The binder covers a stretch of NADP(+)-dependent alcohol dehydrogenase made up of an exposed strand and the loops around it. Our starting point is a minibinder of 74 residues.

The target sequence: LVRALGLSNFNRRQIDDVLSVASVRPAVLQVECHPYLVQNELIAHCQAHGLEVTAYSPLGSFDRAWRDPDEPVLLEEPVVLALAEKYGRSPAQILLRWQVQRKVICIPKSVTPSRILQNIQVFDFTISPEEMKQLDALNKNLRYIVPLLKVDGRKIPRDAGHPLYPFNDPY

The starting binder: GLSRIQPIAFLDENDDLVFVNFFVDDDDDRLVVVADDPDDYDEDDFQEVDDGGSAEVGNVTIYVFGTQAIFLFR

Predicted complex (target, then binder):
């Protein structure tokens, strides 16, 4: 007996298709989400339809072996560093607090299940609305997690030819 | 080499938080699924899932289609 559905890496149109036909309601969407990929339209759509959004790579997945050496490093972003200094917190705490204030569930890389919310001290401070707007404005539509192939010396998305590839739509 | 692309987290039938880790083999781009604590396991515990394949983690079935996945909670 299936009690619930979860989705990962579905875009808006694909979520709507599932909502239109599923006898078991989707409960959660997991997507990459952080200030370089804010996902505002997709998150709003999910929340309006009762889906919780879970962010993966909330700290920017800097430990990938195939990392482009020229890509921006989220944990070193000047706006994030300035807020970390202002609030006396780590850059990671700023990034996680930003998600909490947007009602997005965070999944940090190295957190045991028993420690996720209890050990992260992100509930005893509040980023101001203007500072939240500064973080949102960092958006570059940058996806850190895109499996790639090398074709003729160029890197292209591994799954881009897949009929259900989700990342060609705006959201 | 293996590169971890992201954990997926969900609640199991007892409301316990469960992590499923996805890895990509840099040489052949296979998706590898490990259903355990991401910081405390042996690489020999990896499950390989091809495009269109599935894996089971506790009471959750995971179907993989390219970049996407569906989780069925039983």
């Amino acid at each position: 007996l299936v009690r619930a559905l979860g989705l990962s890496n579905f875009n808006r149109r694909q979520i709507d298709d599932v909502l239109s036909v599923a006898s078991v309601r989707p409960a959660v969407l997991q997507v990459e989400c952080h200030p370089y990929l804010v996902q505002n339209e997709l998150i709003a759509h999910c929340q309006a339809h009762g889906l919780e959004v879970t962010a993966y790579s909330p700290l920017g997945s800097f430990d990938r072996a195939w990392r482009d050496p020229d890509e921006p490093v989220l944990l070193e972003e000047p706006v994030v560093l300035a807020l970390a200094e202002k609030y006396g917190r780590s850059p990671a705490q700023i990034l996680l607090r930003w998600q909490v204030q947007r009602k997005v569930i965070c999944i940090p890389k190295s957190v045991t299940p028993s420690r996720i919310l209890q050990n992260i001290q992100v509930f005893d401070f509040t980023i101001s609305p203007e500072e939240m707007k500064q973080l949102d404005a960092l958006n570059k539509n940058l996806r850190y997690i895109v499996p790639l192939l090398k074709v003729d010396g160029r890197k292209i998305p591994r799954d881009a030819g897949h009929p259900l590839y989700p990342f060609n739509d705006p959201y | 080499g293996l590169s971890r692309i992201q954990p997926i987290a969900f609640l199991d039938e007892n409301d316990d938080l469960v992590f499923v880790n996805f890895f990509v083999d840099d040489d052949d781009d296979r998706l590898v699924v490990v259903a355990d604590d991401p910081d405390d396991y042996d690489e020999d515990d990896f499950q390989e899932v091809d495009d269109g394949g599935s894996a089971e983690v506790g009471n959750v079935t995971i179907y993989v289609f390219g970049t996407q996945a569906i989780f069925l909670f039983r």

Every structure here, and every gain or loss in binding, is computed, and none is confirmed by measurement. Each mutant is built on, and compared with, the best design so far, which we'll call the template. Substitutions are always in the binder.

## S3Q/L72M

Carrying S3Q/L72M, the binder is predicted to attach more firmly. In a binder loop, S3 rests against target W66, whereas Q3 hydrogen-bonds to the backbone of target L148. On the binder's sixth strand, the flexible M72 keeps leucine's contact with target V2 and also reaches L5. Either substitution could be responsible, and both enter the template.

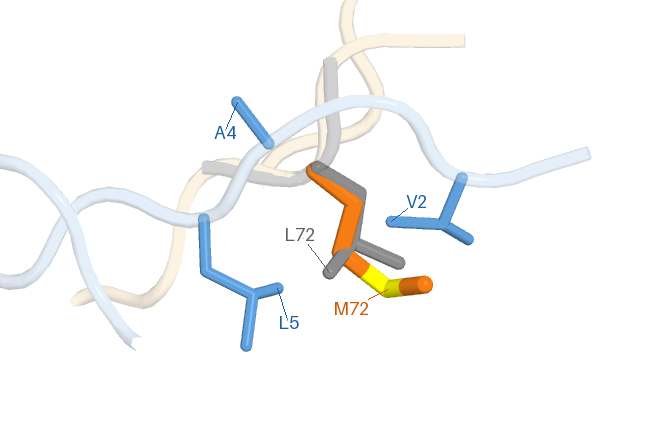
L72M beside target V2, A4 and L5, with the old side chain in gray, the new one in orange and target residues in blue. Throughout, dashed lines are the polar contacts of just the one model drawn; some don't hold up in repeat predictions, and the text doesn't count them.

## D51E

The D51E variant, modelled with the target, seems no different as a binder. Both acids hydrogen-bond from this loop to target H162, so the extra length is apparently tolerated without adding much. The template keeps D51.

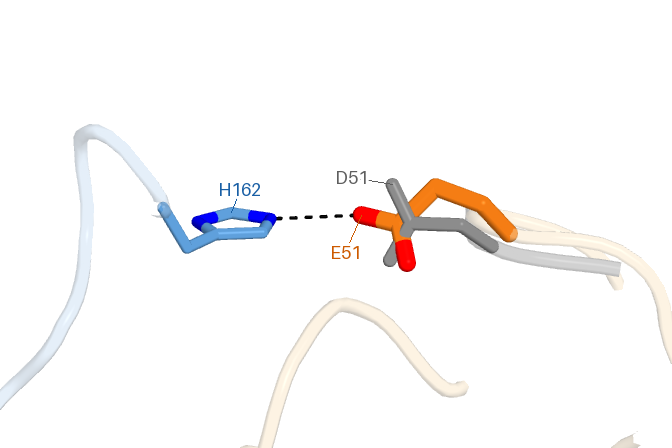
D51E with target H162.

## R4W/A69P

For mutant R4W/A69P, predicted binding is diminished. Tryptophan removes a positive loop charge near target K109 and lies against that lysine, which sounds helpful. On the sixth strand, P69 retains a backbone hydrogen bond with target S8, but proline lacks an amide hydrogen and generally suits strands poorly. Binder Q3 and D51 also lose their hydrogen bonds. We can't assign the blame, and neither substitution is kept.

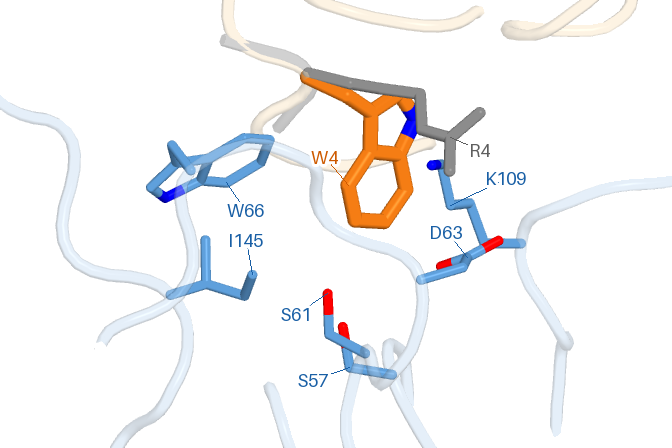
R4W among target D63, W66, K109 and I145.

## L17V/D27F

With L17V/D27F, the binder is expected to rank alongside the template. Shortening L17 on the second strand loses its contact with target I116, and F27 gives up a loop salt bridge to target K150. Binder D28 gains a salt bridge to target R158, perhaps in compensation. The template is unchanged.

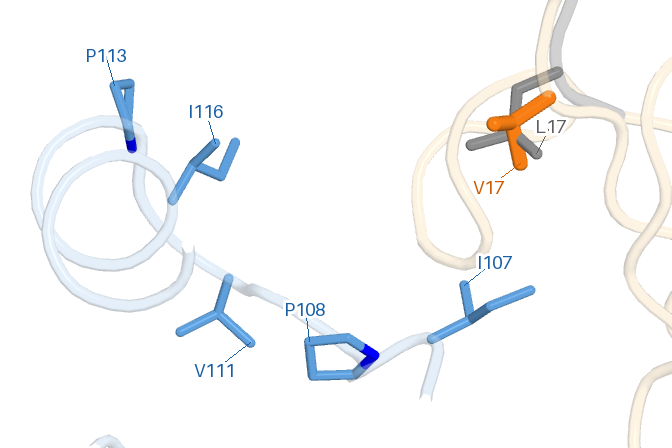
L17V near target I107, P113 and I116.

## T67E

Carrying T67E, the binder is predicted to hold the target more firmly. This loop residue keeps its backbone hydrogen bond to target N9, but trades packing against N9, P166 and F167 for target P147. It also brings a negative charge near target D159, so the local contacts don't readily explain the gain. The benefit may lie elsewhere, as binder Q6 now bonds to the backbone of target Q30 and touches V31. E67 joins the template.

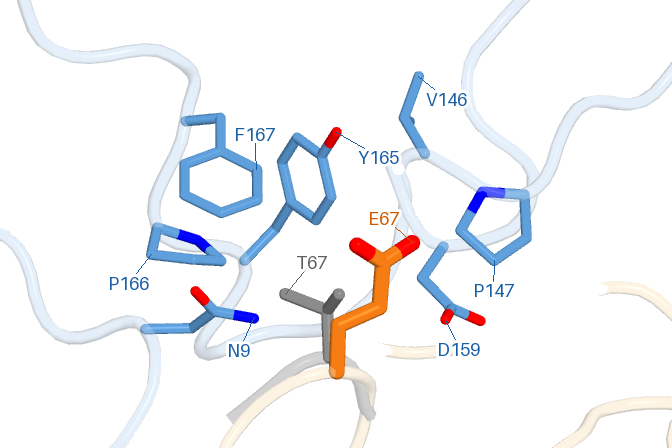
T67E with target N9, P147, D159, P166 and F167.

## D28Q/D39S

Modelled in the complex, the D28Q/D39S variant appears to be a much weaker binder. In the template, D28 on the third strand pairs with target R158, and loop residue D39 with target K109. Neither neutral replacement holds a steady contact. Losing these salt bridges probably outweighs any relief from removing D39's charge near target D63, though we can't separate the substitutions. Both aspartates stay.

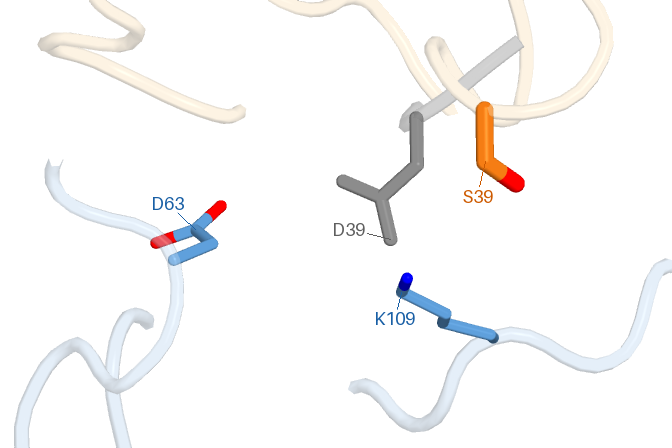
D39S with target D63 and K109.

## F71L

Mutant F71L shows diminished binding in the prediction. On the sixth strand, the phenylalanine ring lies across target G6, L7, V28 and Q30. Leucine keeps the backbone hydrogen bond and the contact with G6, but loses the rest. Being hydrophobic is apparently not enough without the ring's reach, and F71 stays.

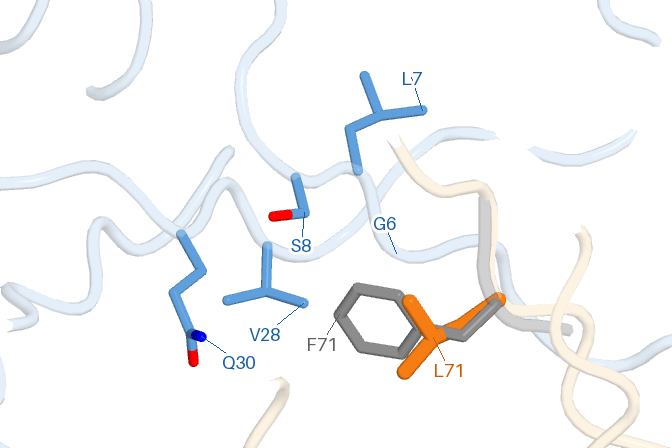
F71L against target G6, L7, V28 and Q30.

## Q3V

With Q3V, the binder's predicted binding falls below the template's. Valine still touches target P147, but has no polar side chain to bond with the backbone of target L148. Nearby, binder Q6 loses its hydrogen bonds to target Q30 and E32, suggesting that Q3 helps position the whole loop. We keep Q3.

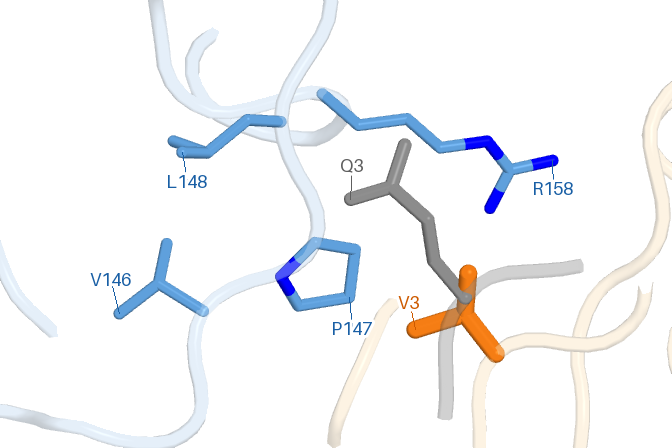
Q3V beside target V146, P147 and L148.

## I8R

Carrying I8R, the binder is expected to attach far less firmly. I8, on the first strand, sits against target S8. Arginine adds a hydrogen bond there and reaches target Q30 and Y56, but binder Q6 loses its own bonds to target S8 and Q30. The long, charged side chain may be making its contacts at a neighbor's expense. The template retains I8.

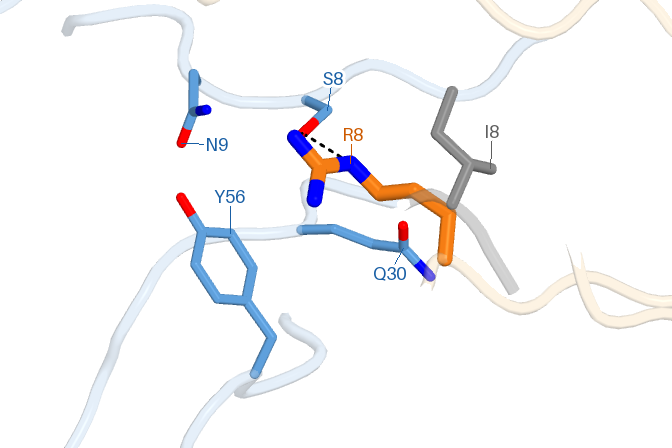
I8R among target S8, N9, Q30 and Y56.

## E67M/F71Q

The modelled E67M/F71Q variant looks like a much weaker binder. In the loop, M67 removes the like-charge pairing with target D159 and touches target P147 and F167. On the strand, Q71 keeps its hold on target G6 but loses L7, V28 and Q30, just as leucine does. The missing ring is a plausible cause, although M67 may contribute. Neither substitution goes forward.

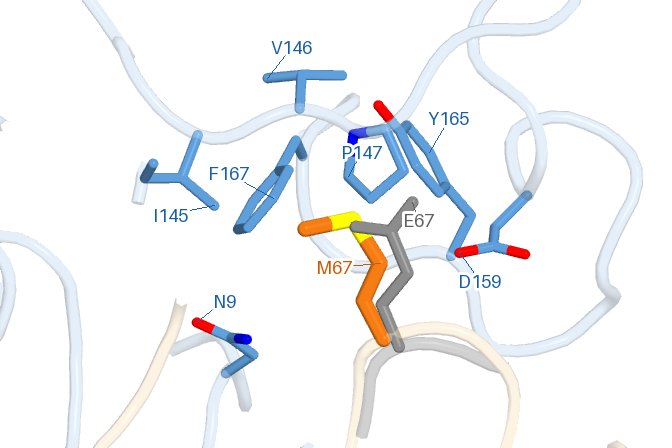
E67M with target N9, P147, D159 and F167.

## D28K

For mutant D28K, computed binding is reduced. The third strand's salt bridge to target R158 disappears, and lysine finds no lasting partner. A positive charge is a poor match for arginine, and since neutral glutamine also loses this contact, the acid itself seems to be what matters. D28 remains.

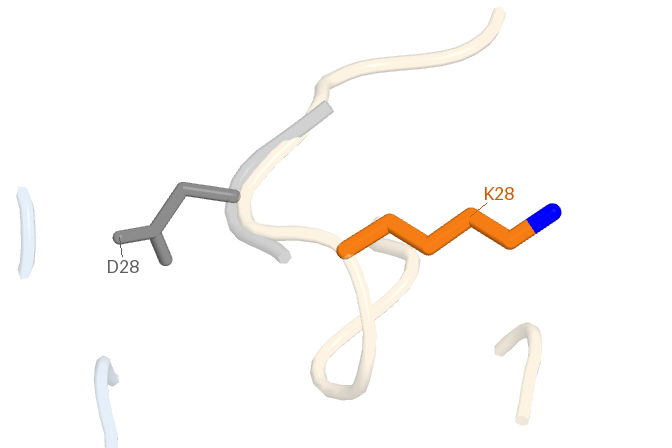
D28K, with the old binder laid onto the new pose and no target residue close enough to draw.

## L11F/Q68N

With L11F/Q68N, the binder is predicted to rank above the template. Position 11, on the first strand, has no stable target contact before or after. On the sixth strand, the shorter N68 preserves hydrogen bonds to target Q14 and the N9 backbone, and still meets target F10 and P166, while shedding its packing against N9 and L164.

Those changes alone don't explain the gain. The binder may settle slightly differently, since its Q6 now bonds to target N9 and its D25 backbone to target R158. Both substitutions enter the template, with the credit unresolved.

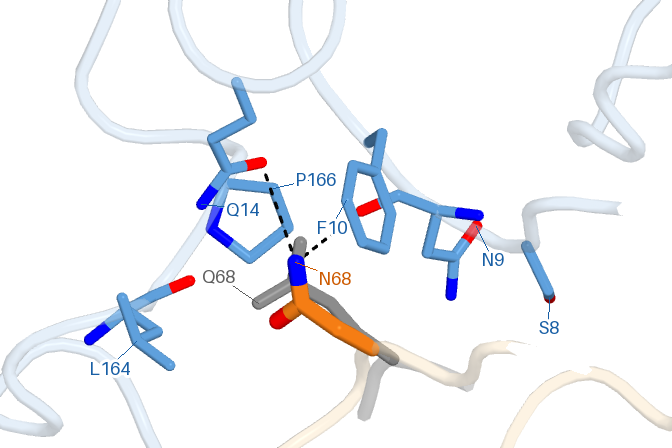
Q68N among target N9, F10, Q14, L164 and P166.

## I8V/N14D

Carrying I8V/N14D, the binder is predicted to attach less firmly. Where isoleucine rests against target S8, the smaller valine only grazes S8 and Q30. Binder loop position 14 makes no steady contact in either form. Looser packing at position 8 is a reasonable guess, but we can't exclude an effect of the added charge. Both substitutions are dropped.

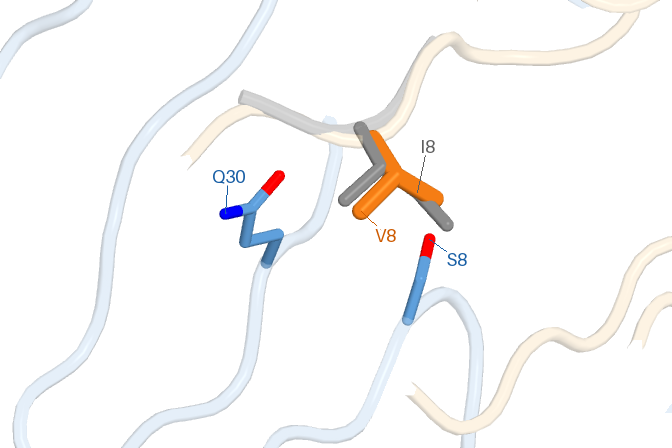
I8V with target S8 and Q30.

## Q6P/E56D

The Q6P/E56D variant, as modelled, seems a far weaker binder. Loop residue Q6 hydrogen-bonds to target S8 and N9 and to the backbone of target Q30 and E32. Proline's ring can't supply that network and simply leans on target Y56 and I145. Binder position 56, on the fourth strand, has no steady contact with either acid in place, so suspicion falls on Q6P, though it isn't tested alone. The template stands.

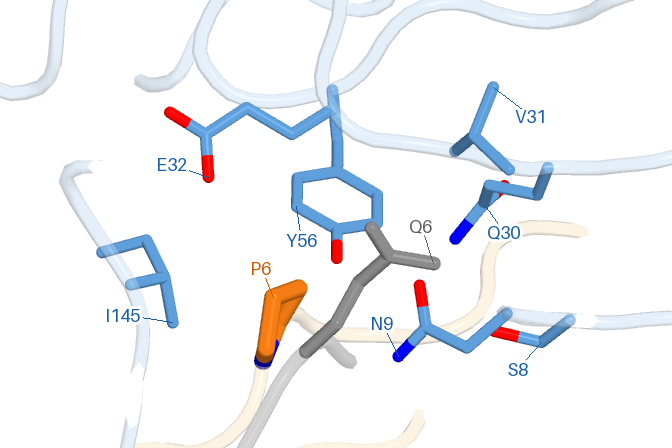
Q6P among target S8, N9, Q30, E32, Y56 and I145.

## R30E/A69F

For mutant R30E/A69F, predicted binding is greatly diminished. On the third strand, R30 forms a salt bridge with target D159, while E30 merely brushes target R158. On the sixth, F69 keeps the backbone bond with target S8 but sets a bulky ring against it, and binder Q6 loses its bond to target Q30. Charge reversal, crowding or both could be responsible. Neither substitution is kept.

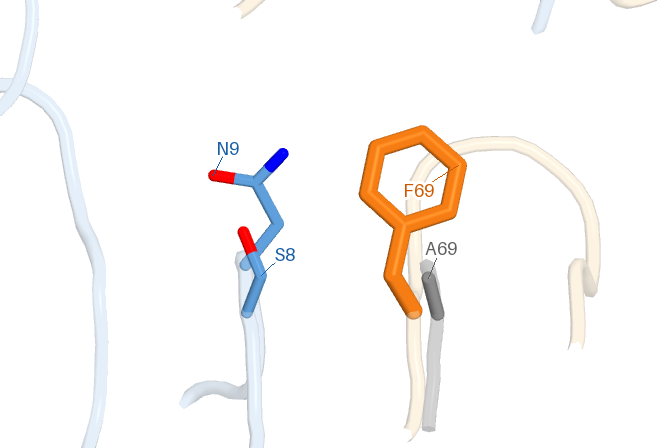
A69F beside target S8 and N9.

## What the target asks for

The best design overall carries S3Q/L11F/T67E/Q68N/L72M. It is predicted to bind far better than the starting design, and its interface is modelled with confidence.

Its sequence: GLQRIQPIAFFDENDDLVFVNFFVDDDDDRLVVVADDPDDYDEDDFQEVDDGGSAEVGNVTIYVFGENAIFMFR

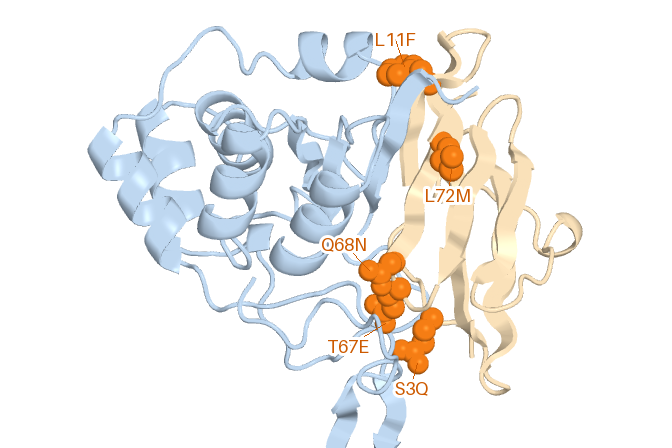
The final complex, with the target in pale blue, the binder in pale orange and the side chains that differ from the start as orange spheres.

The predictions favor a binder whose sixth strand pairs, through the backbones of A69, F71 and F73, with the target strand running from R3 to S8. Along that binder strand, they prefer an aromatic ring at 71, and the best design flanks it with hydrophobic I70 and M72.

In the binder's opening loop, they favor glutamines at 3 and 6, whose amides reach the target backbone, with isoleucine nearby at 8. Around this core they favor complementary charges: binder D28 with target R158, binder R30 with target D159, and binder D39 with target K109. Glutamate is preferred over threonine at 67, for less obvious reasons, and an amide at 68 links to target N9 and Q14. Binder positions 17, 27 and 51 tolerate the substitutions tried.

The predictions argue against removing the ring at 71, or placing valine at 3, arginine at 8 or lysine at 28. With less certainty, because the evidence comes from paired substitutions, they also discourage proline at 6 or 69, bulk at 69, a smaller side chain at 8, and giving up the charges at 30 and 39.